A histidine sits on one of the target's helices among arginines, lysines and a phenylalanine, shortly before the chain runs into a proline-rich loop. The target is a restriction system protein with an Mrr-like N-terminal domain, from an Acidimicrobiaceae bacterium, and the sequence here may be just one domain of it.

Target sequence: MAYIAKITDEELPTWLSADQLMLWTLRALRDGGGPAHLDVVHKRLGELLRIPEDLLWLEYPPEAEQEGPVVRHRMQFALTDLGFLGLVHTDNKGTWSLLDEGADFLKPLDEEDAPRAERDWSRKTGIKLTPAEGKLERKLIARKRAEHKERFRKKKPPPPTPPERPDDWPTGPFTSRGAPQVATCRSLTQQ

The starting design, an 89-residue helical minibinder: MSERERALERLKELAREYVKQYKEAGYSQADTRDFVLENLKEAAREQGDFMRRVMDGIVDGDDDDLSEEELRAKNRLEDFLYSLLMKGR

Predicted starting complex, target first:
Amino acid sequence: MAYIAKITDEELPTWLSADQLMLWTLRALRDGGGPAHLDVVHKRLGELLRIPEDLLWLEYPPEAEQEGPVVRHRMQFALTDLGFLGLVHTDNKGTWSLLDEGADFLKPLDEEDAPRAERDWSRKTGIKLTPAEGKLERKLIARKRAEHKERFRKKKPPPPTPPERPDDWPTGPFTSRGAPQVATCRSLTQQ
Amino acid sequence: MSERERALERLKELAREYVKQYKEAGYSQADTRDFVLENLKEAAREQGDFMRRVMDGIVDGDDDDLSEEELRAKNRLEDFLYSLLMKGR
């Protein structure tokens, strides 16, 4: 009997991030052969990675601002980034499809036909990648960063009204506008 | 709430305001994400080294040296940011 202990908000999986899911989500779409609703992609992702049912459906704690399964949530983020990269398309109603560029991106893996080894998900290790898989994951992340830099390089103006800092923002020399001396506040004084 | 948890909540509060302002100004979803990330990176530097390293990990992918606590904060903040950016999709 396989059992995964409940995860607190502080114990959410660090070893299964959206960046790590980008490649596998793209593969799940290709394996499906056509457009698929994100719930179908989620199940395929679980099958492809052999994620235990308890982990695949693990939900955010009630106090979290997110709802539903953590893996599905992060898969949706991976899909969004893949869309920004031009590898997938969405109808904006939850259906996702692989674009030709996405299929082409995956072609180096066509020569890999090894079965997926069972993982010990209880040990909280990351997804082990073959060399070819690792190369493609690094390419995805590098493209994401390059597009980020290009958008920022365009130097679009910021909004006209800067956001206010929260009340408890740390005070320091760079935050003063004419009164650099911050009175010792009671919350910062050692008793 | 720990000081690091409070720092994370402060960045979440700023993120809500930044996303609101960029969306109201008519920026695309991709531009909004990128501009919000850069503004949060700057704000995190004001909060100290812990949040700086977390945001560098999110924006630049420099997460190889992050501690377990930094990785947890990174994942929590990433989960929040994506949810916030995709709201209403």

However plausible they look, all structures and binding effects here are computed rather than measured. Mutations are always in the binder, and each design is compared with the incumbent, the best design so far.

## Positions 10, 21, 34 and 38

How do R10Y, Q21E, D34Q and E38N together change binding? They are predicted to erode it sharply.

On helix 1, Tyr10 loses arginine's salt bridge to target Asp168, and Glu21 loses the hydrogen bond to the target's Thr161 backbone. On helix 2, Gln34 and Asn38 give up their hydrogen bonds to target His148, and position 34 no longer pairs with target Arg151. The binder also sits differently, so no single loss can take the blame.

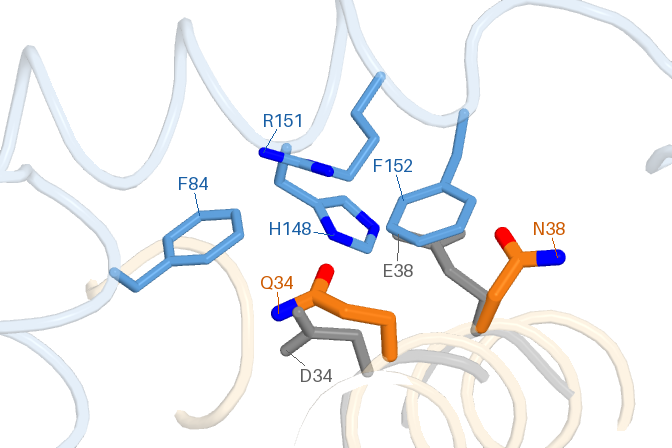
D34Q and E38N near target Phe84, His148, Arg151 and Phe152, with the old binder laid onto the new pose, old side chains gray, new ones orange and target residues blue. Each close-up shows one of several predicted models, with close polar atoms joined by dashes; the discussion ignores those that don't recur across predictions.

## Positions 22, 34, 38 and 62

What is the net effect of Y22M, D34Q, E38H and D62W? A net loss in predicted binding.

Met22 lacks the ring that lay against target Pro158 and Pro159. Gln34 hydrogen-bonds to target His148 but, being neutral, cannot form a salt bridge with Arg151. His38 keeps only the contact with target Phe152, and loop position 62 stays off the interface. The lost ring and acids are all plausible causes.

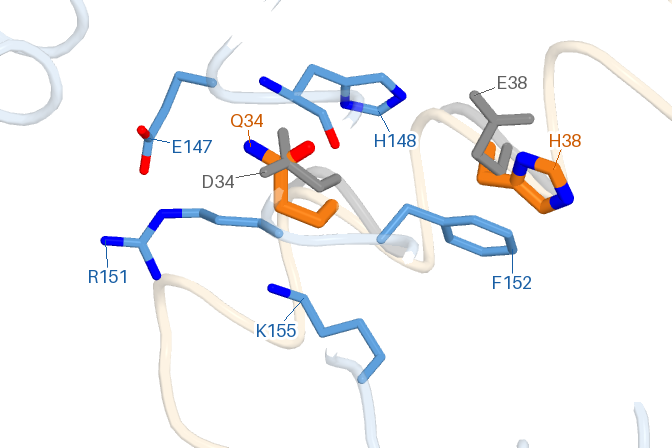
D34Q and E38H near target His148, Arg151 and Phe152.

## Two changes on helix 4

Does the variant with R72Q and E78Y outperform the incumbent? No, it is predicted to underperform.

Gln72 trades arginine's hydrogen bond to the target's Glu10 backbone for bonds to the backbone of Asp9 and Leu12. Tyr78 removes a negative charge near target Asp19 and hydrogen-bonds to Lys144. Both look reasonable locally, but the binder moves and helix 1 loses contacts with target Arg165 and Pro166, which may outweigh them.

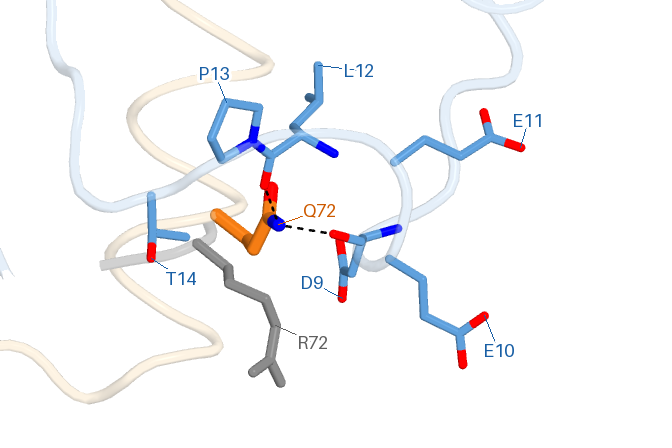
R72Q beside target Asp9, Glu10, Leu12 and Thr14.

## Positions 22, 60, 80 and 83

Do Y22F, D60Y, F80K and S83Q make a weaker binder or a stronger one? A stronger one, by prediction, and it becomes the incumbent.

On helix 4, Lys80 replaces a greasy ring beside target Glu65 with a complementary charge, forming a salt bridge. Gln83 reaches further than serine, hydrogen-bonding to the target's Glu65 backbone and Gln66. Phe22 rests on target Pro157 and Pro160, and the binder's Tyr60, on helix 3, lies against target Arg145. As the binder resettles, its Asp31 gains a salt bridge to target Lys155. The mutations share the credit, and all are carried forward.

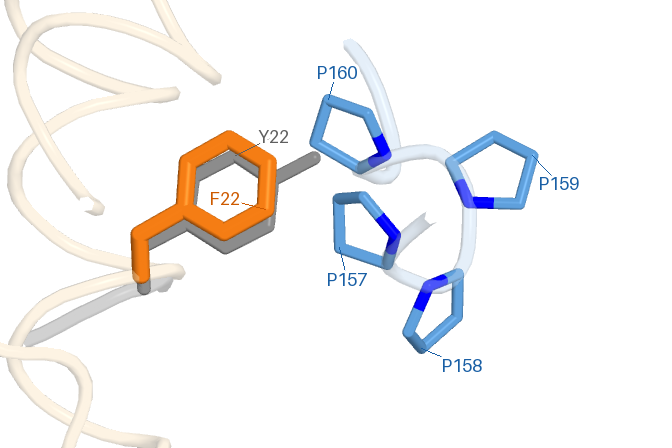
Y22F beside the target's Pro157 to Pro160.

## Positions 33, 43, 46 and 74

Are R33E, A43Q, E46Y and K74R good news or bad? Very bad news for predicted binding.

The complex cannot be modelled reliably, so the new contacts are unknown. In the incumbent, positions 43, 46 and 74 have little or no contact, while Arg33 on helix 2 pairs with target Asp81 and leans on Phe84. Putting an acid opposite that aspartate is the likeliest culprit, though it is not tested alone.

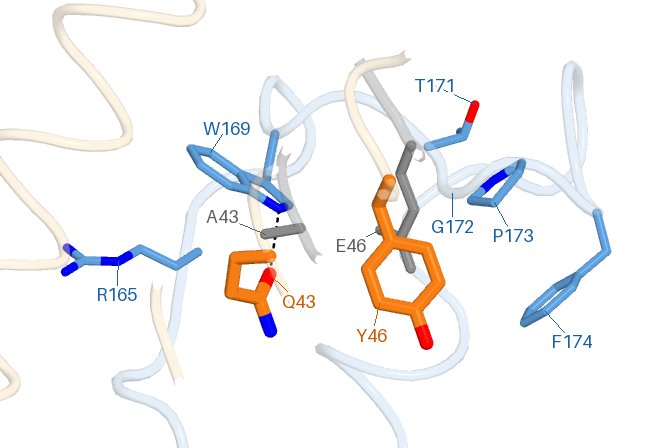
E46Y and A43Q, shown with target Arg165, Trp169 and Phe174.

## Positions 17, 18, 61 and 72

Suppose E17K, Y18W, G61A and R72Y are introduced: what happens to binding? It is expected to weaken greatly.

Lys17 only grazes the target, and Trp18 meets target Pro163 where tyrosine met Pro160. Ala61, in a loop, gains contact with target Ile141 and Lys144, and Tyr72 hydrogen-bonds to target Asp9. These contacts do not explain the drop, although replacing Arg72 does remove a positive charge from an acidic patch.

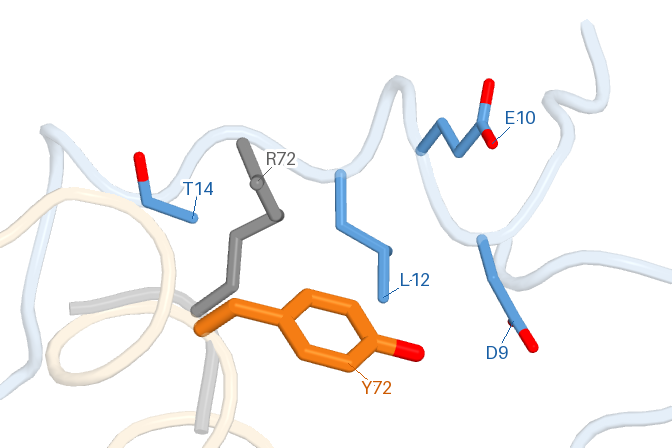
R72Y beside target Asp9, Glu10, Leu12 and Thr14.

## Positions 35, 38, 47 and 83

What do F35Y, E38I, Q47Y and Q83H do to binding? They erode it severely in the prediction.

Tyr35 on helix 2 loses phenylalanine's contacts with target Arg151 and Phe152, and the nonpolar Ile38 cannot hydrogen-bond to His148. His83 keeps the backbone bond to target Glu65 but drops the bond to Gln66, while Tyr47 merely brushes Trp169. The binder repositions, and the damage may come from loosening two patches at once.

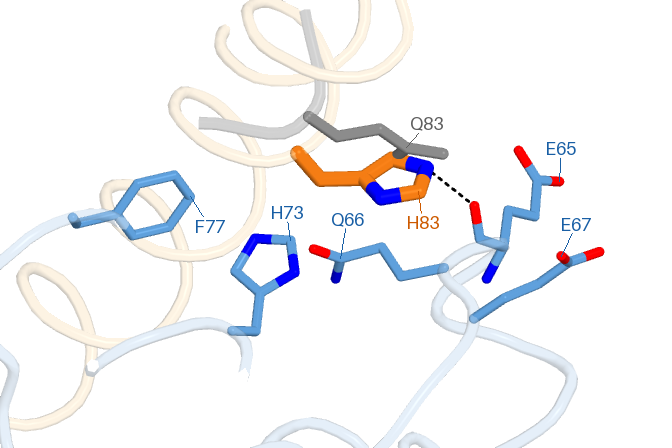
Q83H beside target Glu65, Gln66, His73 and Phe77.

## Positions 31 and 60

Where do D31V and Y60Q leave binding, on balance? At a large predicted loss.

Asp31 on helix 2 forms salt bridges with target Arg151 and Lys155, whereas valine offers them no charge and makes no lasting contact. Gln60 still touches target Arg145 and adds a hydrogen bond through its own backbone. The missing acid is therefore the more likely cause.

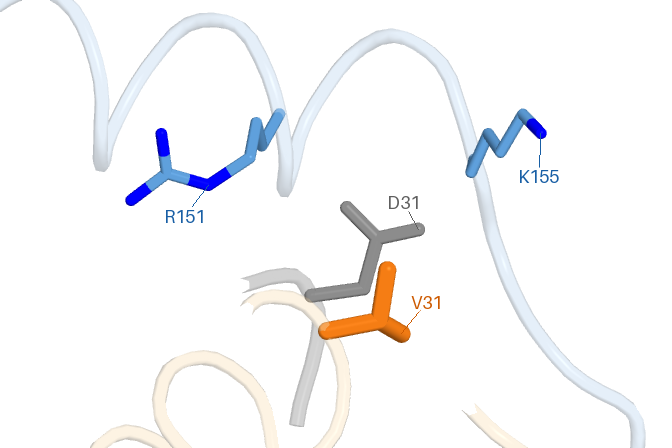
D31V near target Arg151 and Lys155.

## Positions 22 and 82

Does the design with F22L and Y82D beat the incumbent? No, it is predicted to fall far behind.

No trustworthy complex emerges, so only the old contacts offer clues. Phe22 lies on the target's prolines, while Tyr82 on helix 4 covers target His73, Gln76 and Phe77 and hydrogen-bonds to Gln76. Both rings are gone, and aspartate would bring a charge close to target Asp81. Either change could be responsible.

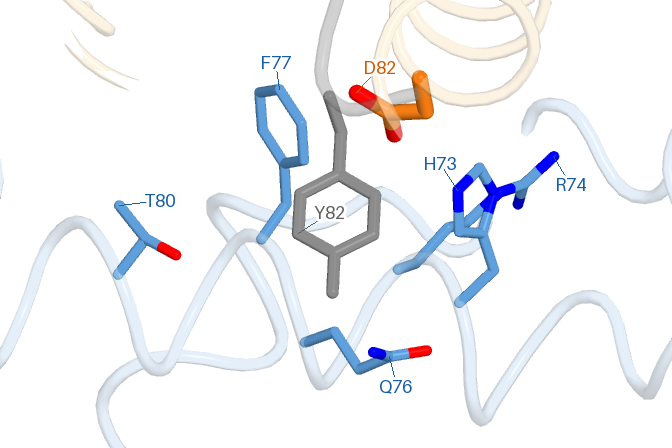
Y82D near target His73, Gln76, Phe77 and Thr80.

## Two loop positions

Is the binder stronger or weaker with Y27W and D63E? Much weaker, according to the prediction.

Trp27, like the tyrosine before it, only skims the target's prolines. Glu63 gains a hydrogen bond to target Ser17 but brings its charge near Asp19. That repulsion may contribute, yet these modest changes do not fully account for so large a drop.

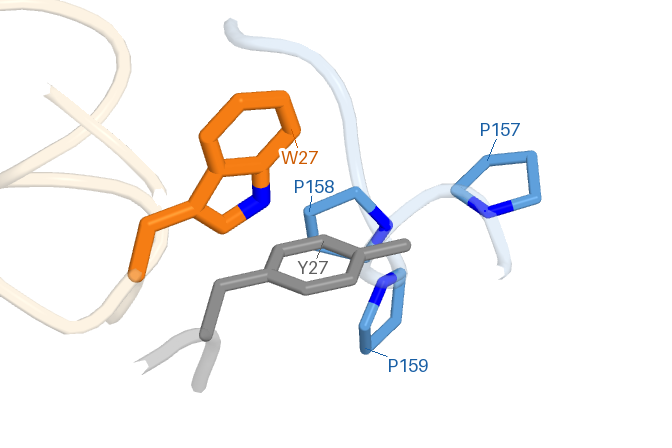
Y27W beside target Pro157, Pro158 and Pro159.

## A pair of arginines

What kind of news are R33M and R72K for binding? Very bad news, as modelled.

Lys72 keeps the positive charge and the contacts with target Glu10 and Thr14, adding a hydrogen bond to the Glu10 backbone. Met33 loses both the salt bridge to target Asp81 and the contact with Phe84. As with R33E, the suspicion falls on removing Arg33.

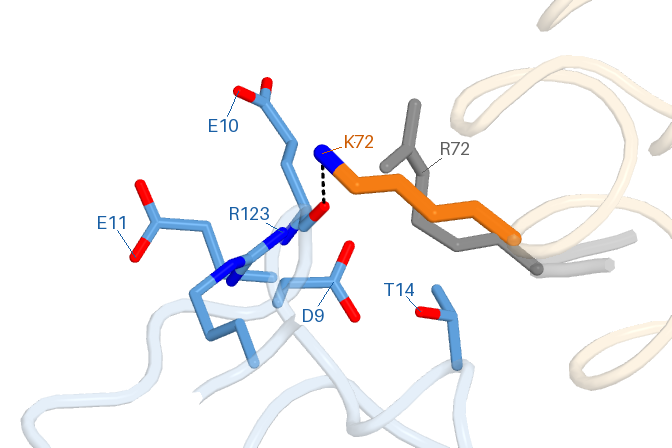
R72K beside target Asp9, Glu10 and Thr14.

## Positions 27, 34, 60 and 76

What would happen with Y27I, D34N, Y60W and R76Q? Predicted binding would weaken greatly.

Ile27 rests on target Pro158, and Trp60 spreads across target Arg145, His148 and Lys149. However, Asn34 keeps its hydrogen bond to His148 while losing the salt bridge to Arg151, and Gln76 on helix 4 loses arginine's pairing with target Asp9. The binder also shifts. The added surface apparently fails to repay the lost charge pairs.

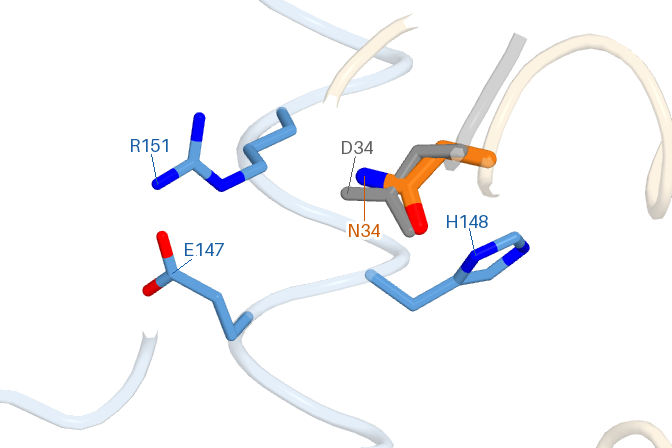
D34N near target Glu147, His148 and Arg151.

## A pair of tyrosines

How do Y18L and Y60W affect binding? They are computed to erode it heavily.

Leu18 on helix 1 hardly reaches target Pro160, which tyrosine's ring lay against. Trp60 stays on target Arg145, but the binder's Asp31 loses its salt bridge to target Arg151. The smaller side chain at 18 or the bulkier one at 60 could be at fault.

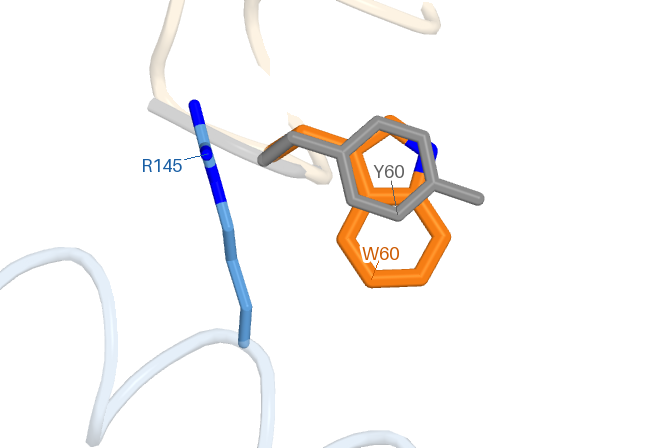
Y60W beside target Arg145.

## Positions 35 and 60

What is the net result of F35Y and Y60D? A net loss in expected binding.

Tyr35 gains a hydrogen bond to the target's Lys155 backbone but again loses contact with Arg151. Asp60 restores the starting residue and forms a salt bridge with target Arg145. The contacts do not clearly explain the result, though new polar bonds can gain little when they merely replace bonds to water.

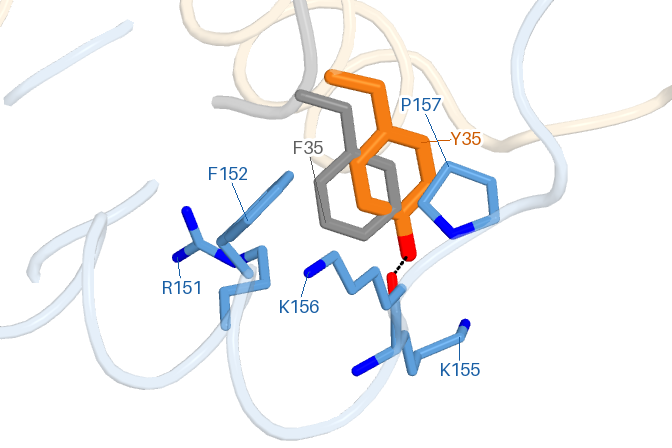
F35Y among target Arg151, Phe152, Lys155 and Pro157.

## Positions 13 and 39

Does the variant with E13F and N39A outperform the incumbent? Yes, it is predicted to, and both mutations are kept.

Glu13 on helix 1 has no lasting contact, whereas Phe13 lies against target Pro163, a natural partner for an aromatic ring. Ala39 on helix 2 keeps asparagine's contact with target Pro160 using a smaller, nonpolar side chain. Some packing against target Arg151 is lost, but better cover of the prolines plausibly outweighs it. Neither mutation is tested alone.

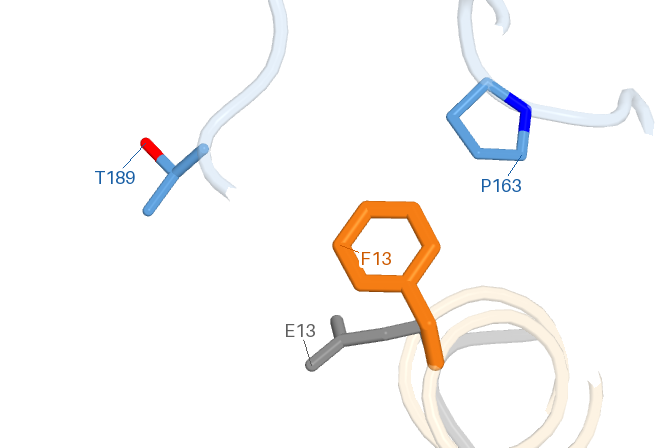
E13F near target Pro163 and Thr189.

## What the target asks of a binder

The best design overall carries E13F, Y22F, N39A, D60Y, F80K and S83Q. It is predicted to bind far better than the start, with a confidently modelled interface.

Final sequence: MSERERALERLKFLAREYVKQFKEAGYSQADTRDFVLEALKEAAREQGDFMRRVMDGIVYGDDDDLSEEELRAKNRLEDKLYQLLMKGR

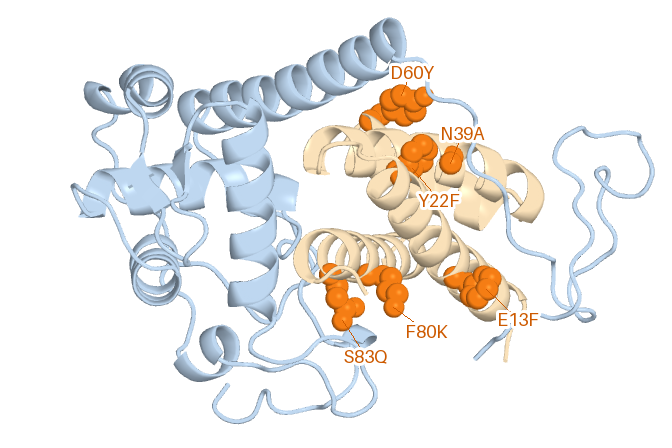
The final complex, with the target pale blue, the binder pale orange and the side chains that differ from the start as orange spheres.

Since mutations always come in groups, each preference is an inference. Along the target's prolines from Pro157 to Pro163, the predictions favor aromatic rings at binder positions 13, 18 and 22, with a small alanine at 39. Against the helix bearing His148, they favor acids at 31 and 34 for target Arg151 and Lys155, glutamate at 38 for the histidine, phenylalanine at 35, and tyrosine at 60 for Arg145.

The target's acids call for positive partners: binder Arg33 for Asp81, Lys80 for Glu65, and Asp79 for the reverse pairing with target Arg74. Binder Gln83 supplies hydrogen bonds to target Glu65 and Gln66, Tyr82 covers Phe77, and Arg72 sits by Glu10.

The predictions disfavor neutralizing or reversing the charges at 31, 33 and 34, and trading the rings at 18, 22 and 82 for aliphatic or acidic side chains. Extra bulk is no sure gain either, since every design that adds a tryptophan ranks below its incumbent.